# Tuning a minibinder against an Lcl C-terminal domain-containing protein

Target, an Lcl C-terminal domain-containing protein from uncultured Sulfurovum sp.: MKTILIMILACGSYLNADFSRDDANNIVSDTTTTLQWQDDNSNETETKTWQEALDYCENLTFGGSSDWRVANINELNTLIDRTKKKIAIDEKFEHVGANTVYWTSSTSIDDHKTKSWVIDFTNGIVDGKLKVEKAYVRCVKDN

Starting design, an 85-residue minibinder: DLYEELPDDLKKYFDGSGEQKYKIAQEFFKRAKDPNISEGEKLKNLYNAHNFAIFASETPNLPKELKEAIKELYKEIKKELKKYQ

Predicted starting complex, target first:
Amino acid sequence: MKTILIMILACGSYLNADFSRDDANNIVSDTTTTLQWQDDNSNETETKTWQEALDYCENLTFGGSSDWRVANINELNTLIDRTKKKIAIDEKFEHVGANTVYWTSSTSIDDHKTKSWVIDFTNGIVDGKLKVEKAYVRCVKDN
Amino acid sequence: DLYEELPDDLKKYFDGSGEQKYKIAQEFFKRAKDPNISEGEKLKNLYNAHNFAIFASETPNLPKELKEAIKELYKEIKKELKKYQ
């Protein structure tokens, strides 16, 4: 009992939720990165080509802000939670598309002209996807 | 034994240098080669190693030697991942 409490407290600041949700605005804030994330119905229902995803975030006005963008691969990686059994995303995110594949703004090393990186939240793995194919979008902004 | 809680540490390194991400990838790859872990844990470590090698490679202005080291690590990680296909 005390040993478990001490480990939780010692890991508590280490394992404290990095994410907090503003349900009124459908925004998830990350205290570690200071980034803010869109989390509404569009993130689970709409797929876009890579260029459409870039344009969508750049044109988005959401939660009183208009400086949204597609996250780079490092930023989107911070959402991965491998302790989850089915969908490897932090539990504060309520809107995840059925296919679970999300665009990053980072072009693929394997073929930077035709592919960009995506994260497949089924298992939290990065993969290259043809820019003309469709994937889900989750916009991010600096705080 | 290393802690299984490395994922939380990884979030802190999202802004890290390409060298830091490379070292994280190396650590996950090393853990994946531990003969005493389950195949499920081996695969999780390979996924993390794979992702962090990519994160390192996407860092701007990498020194040439580091860029080559990252490429070699990525090849080895992919070789191990193919065993699970």
């Amino acid at each position: 009992m005390k040993t478990i409490l001490i480990m939780i407290l010692a890991c508590g600041s280490y394992l404290n939720a990095d994410f907090s949700r503003d349900d009124a605005n459908n925004i998830v804030s990350d205290t570690t990165t200071t980034l803010q994330w869109q989390d509404d119905n569009s993130n689970e229902t709409e797929t876009k080509t890579w260029q459409e995803a870039l344009d969508y975030c750049e044109n988005l006005t959401f939660g009183g802000s208009s400086d949204w963008r597609v996250a780079n691969i490092n930023e989107l990686n911070t959402l991965i939670d491998r302790t989850k059994k089915k969908i490897a995303i932090d539990e504060k995110f309520e809107h995840v598309g059925a296919n679970t594949v999300y665009w990053t703004s980072s072009t693929s090393i394997d073929d930077h002209k035709t592919k960009s990186w995506v994260i497949d939240f089924t298992n939290g793995i990065v993969d290259g996807k043809l820019k003309v194919e469709k994937a889900y979008v989750r916009c991010v902004k600096d705080n | 034994d290393l802690y299984e809680e490395l994922p939380d540490d990884l979030k802190k390194y999202f802004d890290g240098s390409g060298e830091q991400k490379y070292k994280i990838a190396q650590e996950f790859f090393k853990r994946a080669k531990d003969p005493n872990i389950s195949e499920g844990e081996k695969l999780k470590n390979l996924y993390n190693a794979h992702n962090f090698a990519i994160f390192a490679s996407e860092t701007p202005n990498l020194p040439k030697e580091l860029k080559e080291a990252i490429k070699e690590l990525y090849k080895e990680i992919k070789k191990e991942l193919k065993k699970y296909q």

The binder's second helix lay across the site. Its I54, F55 and E58 covered a largely nonpolar patch around target I73, I109, W117 and V126, while H50 and N51 hydrogen-bonded to the target backbone and N48 to target R82. Nearby, binder F14 rested on target T33 and E75, and binder K21 bonded to target N74.

All structures and changes in binding described here were predicted by computation, not observed in experiments.

## Step 1: Position 48

Mutating N to Y at position 48 left computed binding essentially unchanged. The asparagine had hydrogen-bonded to target R82, which the tyrosine only grazed. As the binder shifted, its H50 lost its contacts while its Y74 reached target I109 and D110, so gains may have offset losses. The starting sequence remained the working design.

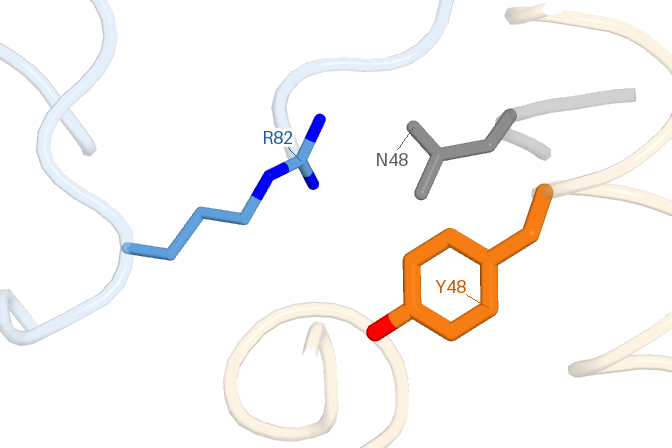
N to Y at position 48 beside target R82, with the old side chain gray, the new one orange and target residues blue. These views use one predicted model apiece and draw its polar contacts as dashes; the text follows the consensus of the predictions, so the two can differ.

## Step 2: Positions 11, 12 and 55

With K to R at position 11, K to L at 12 and F to W at 55, the modelled interaction got weaker. Neither loop lysine had held a steady contact, whereas F55 had sat against target I73, N74, N77 and V126. Tryptophan may have been too bulky there, but no reliable pose emerged to show it. The set was dropped.

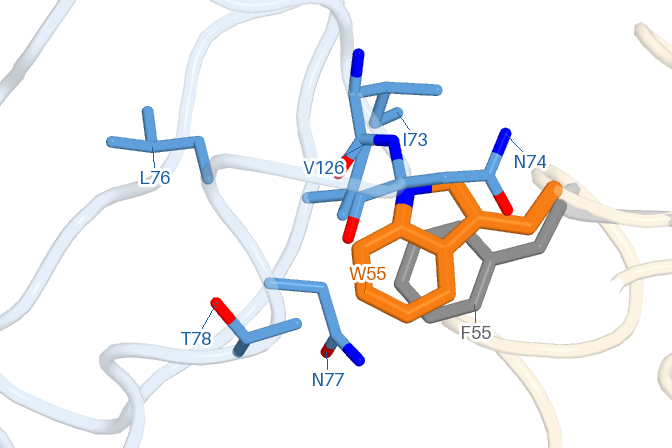
F to W at position 55, overlaid on the earlier pose, with target I73, N74, N77 and V126.

## Step 3: Positions 21, 51 and 55

Combining K to Y at position 21, N to Y at 51 and F to W at 55 lowered computed binding. K21 had bonded to target N74, and N51 to the backbone of target G124 and V126. Large rings could have disrupted those bonds, although the variant's placement was uncertain. None was kept.

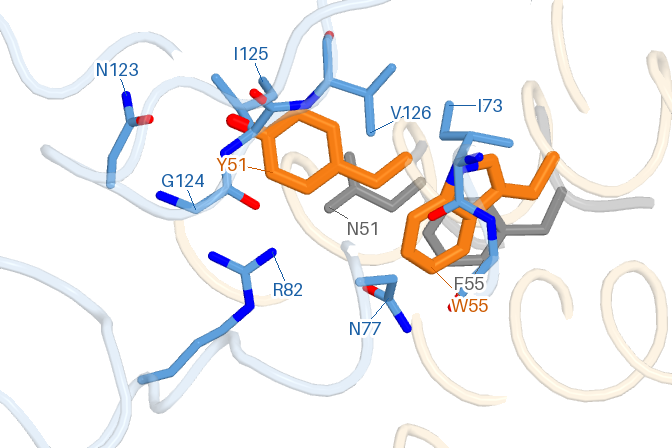
N to Y at position 51 and F to W at 55, overlaid on the earlier pose, near target N74, N77, G124 and V126.

## Step 4: Positions 9, 17 and 50

The modelled interaction weakened after D to E at position 9, S to T at 17 and H to Y at 50. Only H50 had steadily touched the target, lying on I125 and bonding to the V126 backbone. Losing that bond was a possible cause, unconfirmed without a dependable pose. The working design stood.

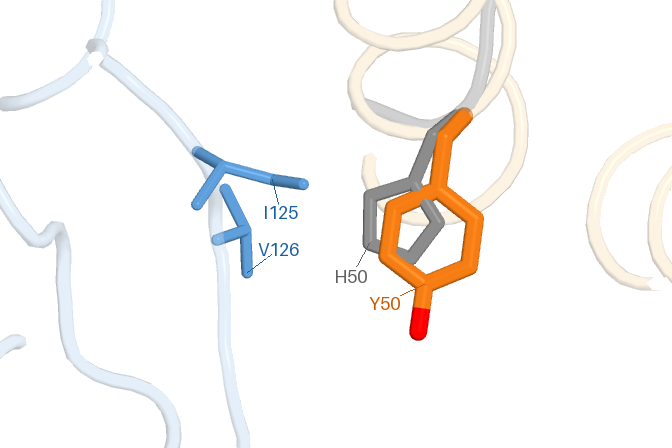
H to Y at position 50, overlaid on the earlier pose, with target I125 and V126.

## Step 5: Positions 10, 50 and 55

L to G at position 10, H to R at 50 and F to L at 55 together sent computed binding down. Glycine may have loosened a loop, and leucine offered less surface than F55 to the patch around target I73. The complex could not be modelled with confidence, and all three were discarded.

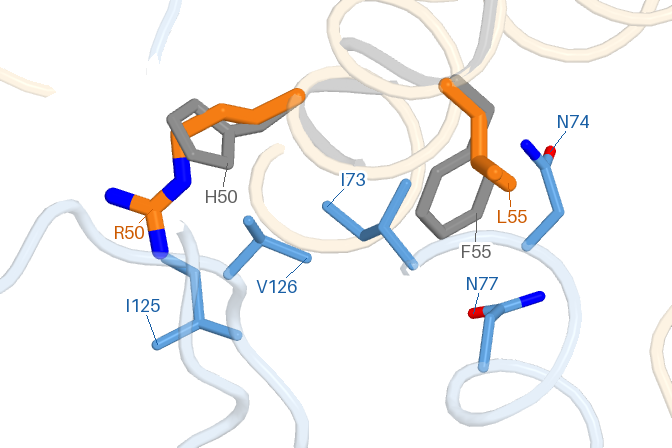
F to L at position 55 and H to R at 50, overlaid on the earlier pose, near target I73, N77, I125 and V126.

## Step 6: Positions 9, 44 and 52

A variant with D to P at position 9, K to R at 44 and F to L at 52 had a weaker modelled interaction and was rejected. K44 had only brushed target R82, and the other two had no steady partner. With the new pose uncertain, the contacts gave no explanation.

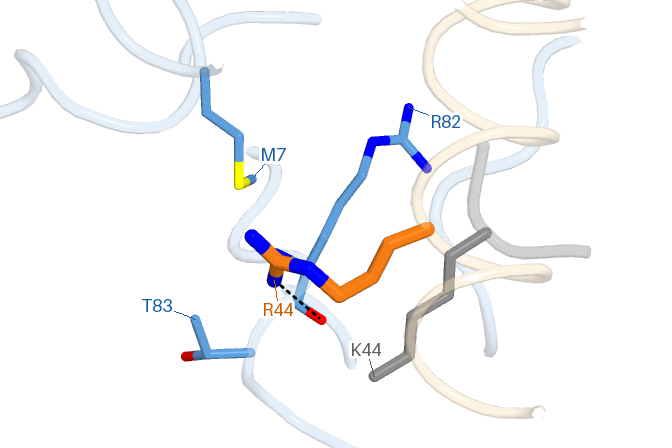
K to R at position 44, with target M7, R82 and T83.

## Step 7: Position 8

Computed binding went up with D to P at position 8. Neither residue steadily touched the target, but the pose shifted, and binder K11 gained a salt bridge to target D30 and packing against F19 and T32. Proline restricts the backbone, so it may have held the loop in a shape that presented K11. This became the working design.

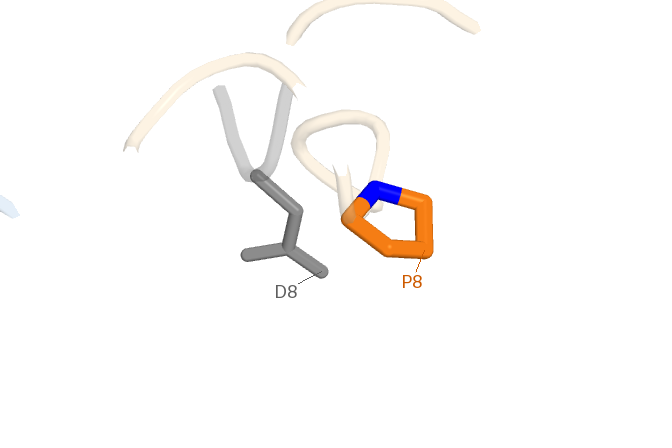
D to P at position 8, with the old binder overlaid on the new pose.

## Step 8: Positions 50, 55 and 58

H to Q at position 50, F to Y at 55 and E to Q at 58 made the modelled interaction much weaker. All three had been contact residues, with E58 bonding to target W117 and the I109 backbone. Burying a hydroxyl at position 55 may have been costly, but no trustworthy pose was found. The mutations were dropped.

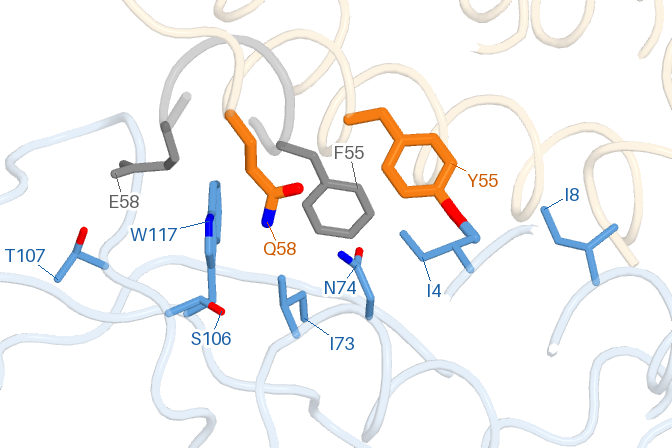
E to Q at position 58 and F to Y at 55, near target I73, N74, S106 and W117.

## Step 9: Positions 44, 48 and 52

Computed binding fell sharply with K to L at position 44, N to Q at 48 and F to L at 52. In the working design, K44 and N48 both hydrogen-bonded to target R82. Disturbing both may have mattered, since changing N48 alone had been tolerated, though the variant had no reliable placement. It was set aside.

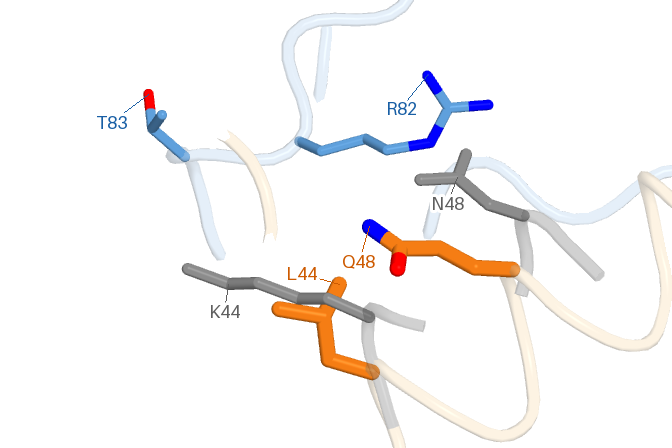
N to Q at position 48 and K to L at 44, with target R82 and T83.

## Step 10: Positions 21, 48 and 58

After K to R at position 21, N to G at 48 and E to A at 58, the modelled interaction was weaker. The binder sat differently: R21 touched target N74 without the former hydrogen bond, G48 lost target R82, and A58 lacked the glutamate's bonds. Glycine may also have destabilized the helix. Nothing was carried forward.

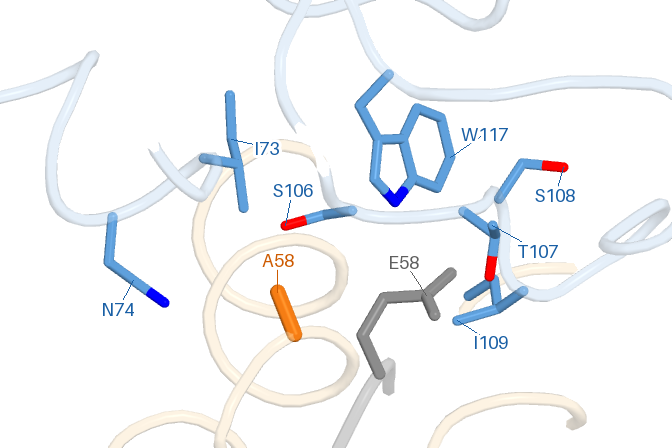
E to A at position 58, near target I73, N74, S106, I109 and W117.

## Step 11: Positions 3, 52 and 54

Y to L at position 3, F to L at 52 and I to V at 54 reduced computed binding. V54 still covered target W117 and V126 and also reached I73, but L52 lost a faint contact with target N77. Binder K44 and Y47 came away from target R82, a possible source of the loss. The working design was retained.

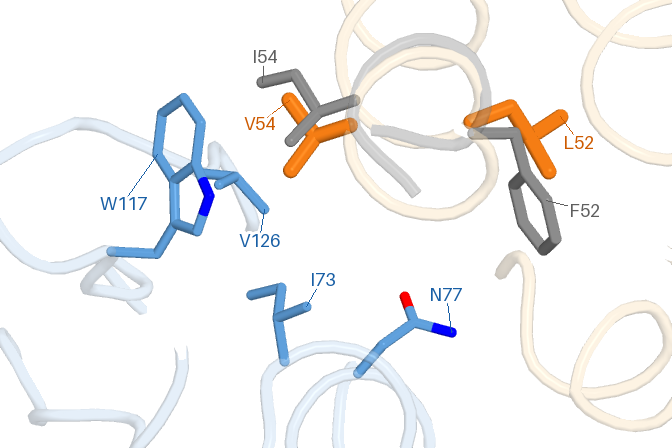
I to V at position 54 and F to L at 52, with target I73, N77, W117 and V126.

## Step 12: Position 13

On its own, Y to F at position 13 weakened the modelled interaction. The tyrosine had no steady contact, and the phenylalanine merely skimmed target N74. The pose shifted, bringing binder Y74 onto target I109 and D110 while K44 and Y47 left target R82, so the effect was probably indirect. It was not adopted here.

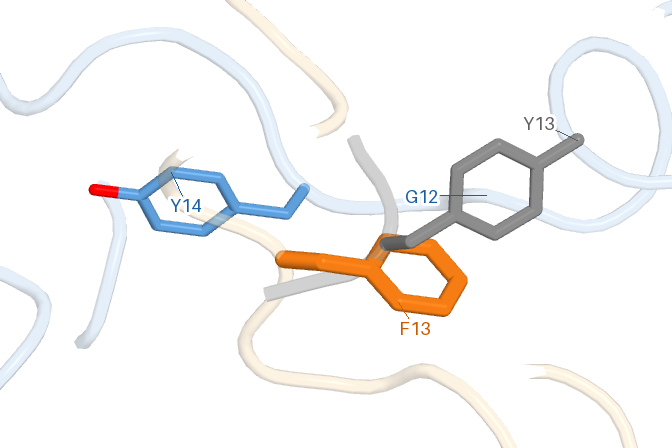
Y to F at position 13, with the old binder overlaid on the new pose, near target G12 and Y14.

## Step 13: Position 51

N to I at position 51 drove computed binding far down and was rejected. The asparagine had hydrogen-bonded to target N77 and the backbone of G124 and V126. An isoleucine side chain cannot make such bonds, which probably left those groups without a partner. No credible pose was obtained.

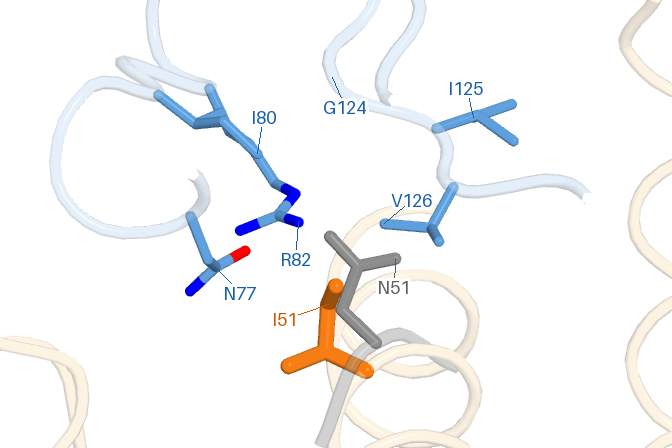
N to I at position 51, among target N77, G124, I125 and V126.

## Step 14: Positions 4, 50 and 58

The modelled interaction got stronger with E to Y at position 4, H to R at 50 and E to A at 58. Y4 made no steady contact, R50 preserved the bond to the target V126 backbone, and A58 gave up the glutamate's bonds. The binder shifted, losing K44 and Y47 contacts with target R82, but its S57 met target I109, F14 met target L35, and the F55 backbone bonded to target N74.

Alanine may have allowed this reseating, but both A58 and R50 had appeared in unsuccessful combinations, so neither could take sole credit. All three entered the working design.

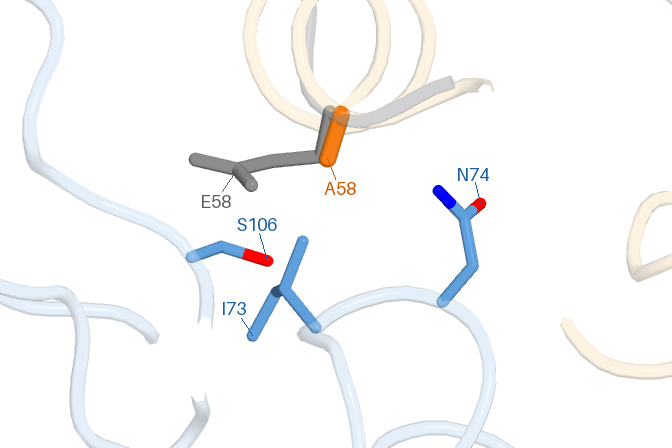
E to A at position 58, with the old binder overlaid on the new pose, near target I73, N74 and S106.

## Step 15: Position 55

Replacing F with K at position 55 caused a large drop in computed binding. The ring had packed against target I73 and N77, whereas the lysine ended up by target R82 in a different pose. The patch apparently could not accommodate a charge in place of a nonpolar ring. F55 stayed.

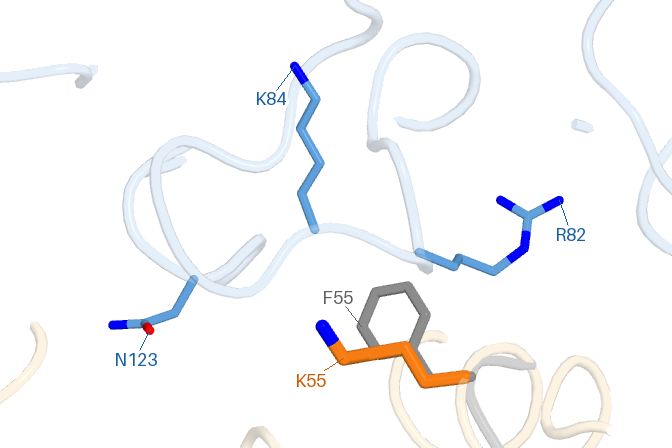
F to K at position 55, with the old binder overlaid on the new pose, near target R82, K84 and N123.

## Step 16: Position 74

Y to F at position 74 made little difference to the modelled interaction. The ring lost its hydrogen bond to target D110 but still lay against I109 and D110, and now touched W117. Ring packing therefore seemed to matter more than the hydroxyl. The working design kept tyrosine.

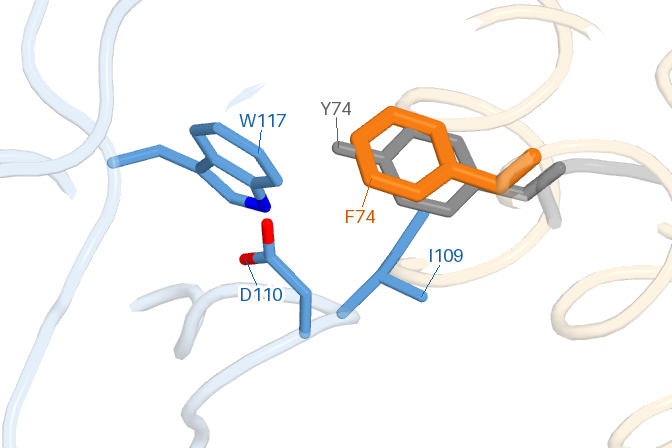
Y to F at position 74, with target I109, D110 and W117.

## Step 17: Positions 9, 13 and 28

D to S at position 9, Y to F at 13 and F to L at 28 raised computed binding. None had made steady contact before. Now F13 and L28 packed against I8 and L5 of the target's N-terminal helix, and S9 grazed target I80. The backbone of binder P7 and P8 also bonded to target R82.

The added nonpolar surface and loop bonds plausibly explained the gain. Since F13 alone had been unfavorable in step 12, its value seemed to depend on context. All three were carried forward.

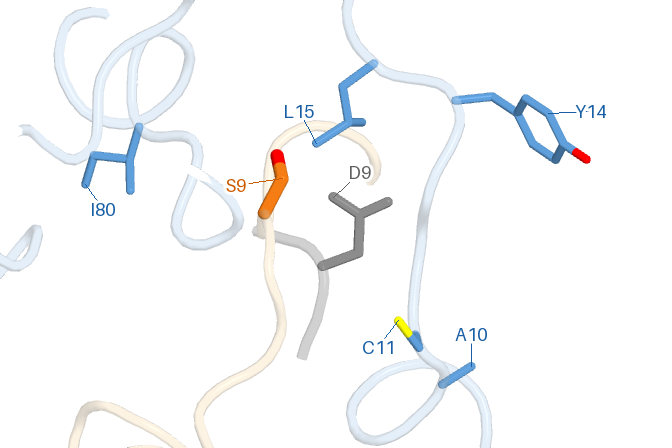
D to S at position 9, near target C11, Y14, L15 and I80.

## Step 18: Positions 12, 14 and 55

Computed binding declined with K to E at position 12, F to L at 14 and F to L at 55. E12 lost the lysine's bond to the target M7 backbone, and L14 lost target E75, although L55 kept its partners. Binder residues 6 to 8 also lost contacts with target R82, suggesting a displaced loop. The set was discarded.

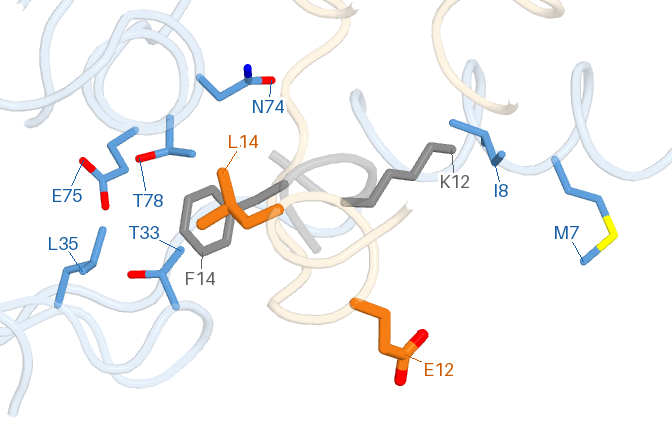
F to L at position 14 and K to E at 12, near target M7, T33, N74, E75 and T78.

## Step 19: Positions 6, 14 and 50

L to G at position 6, F to L at 14 and R to K at 50 gave a weaker modelled interaction. L14 retained the ring's partners, and K50 kept the target V126 bond while adding a salt bridge to D127. However, G6 lost the leucine's packing on target R82, and the P7 and P8 bonds disappeared. Loss of that loop anchor probably outweighed the salt bridge, and the mutations were not kept.

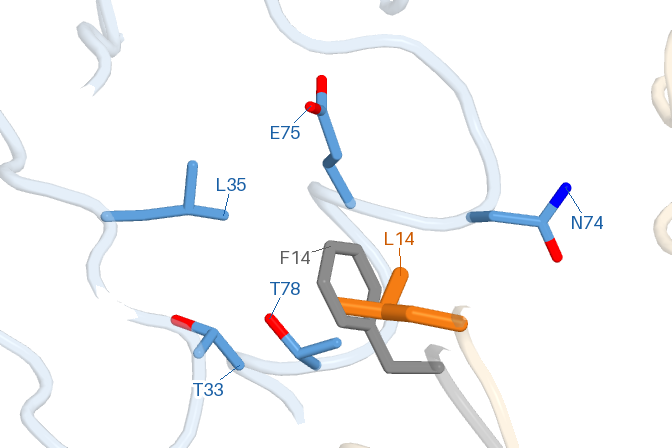
F to L at position 14, with target T33, L35, N74, E75 and T78.

## What the predictions favored

The best design came from step 17 and combined Y4, P8, S9, F13, L28, R50 and A58. Its modelled interaction was far stronger than the starting design's, and its interface was predicted with confidence.

Final design: DLYYELPPSLKKFFDGSGEQKYKIAQELFKRAKDPNISEGEKLKNLYNARNFAIFASATPNLPKELKEAIKELYKEIKKELKKYQ

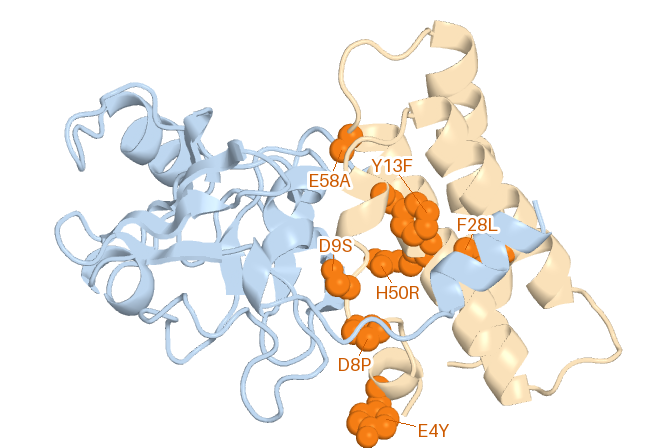
The final complex, with the target pale blue, the binder pale orange and side chains that differ from the start as orange spheres.

At the center, the predictions favored nonpolar side chains at binder positions 54 and 55 against target I73, W117 and V126. No variant replacing F55 improved, although only lysine was tested alone. Beside them, they favored asparagine at 51, a donor at 50 for the target V126 backbone, and either tyrosine or phenylalanine at 74 against target I109 and D110. Alanine sufficed at 58 in the right combination.

Around this center, they favored a loop with L6 and P8 holding target R82, a positive K11 facing target D18 and D30, and F14 resting on target T33 and T78. Nonpolar residues at binder positions 13, 24, 28 and 52 covered the target's N-terminal helix.

The clearest things to avoid were a positive charge at 55 and a nonpolar replacement at 51. On less direct evidence, the predictions also disfavored glycine in the loop, leucine at 14 or 52, and changes that pulled the loop away from target R82.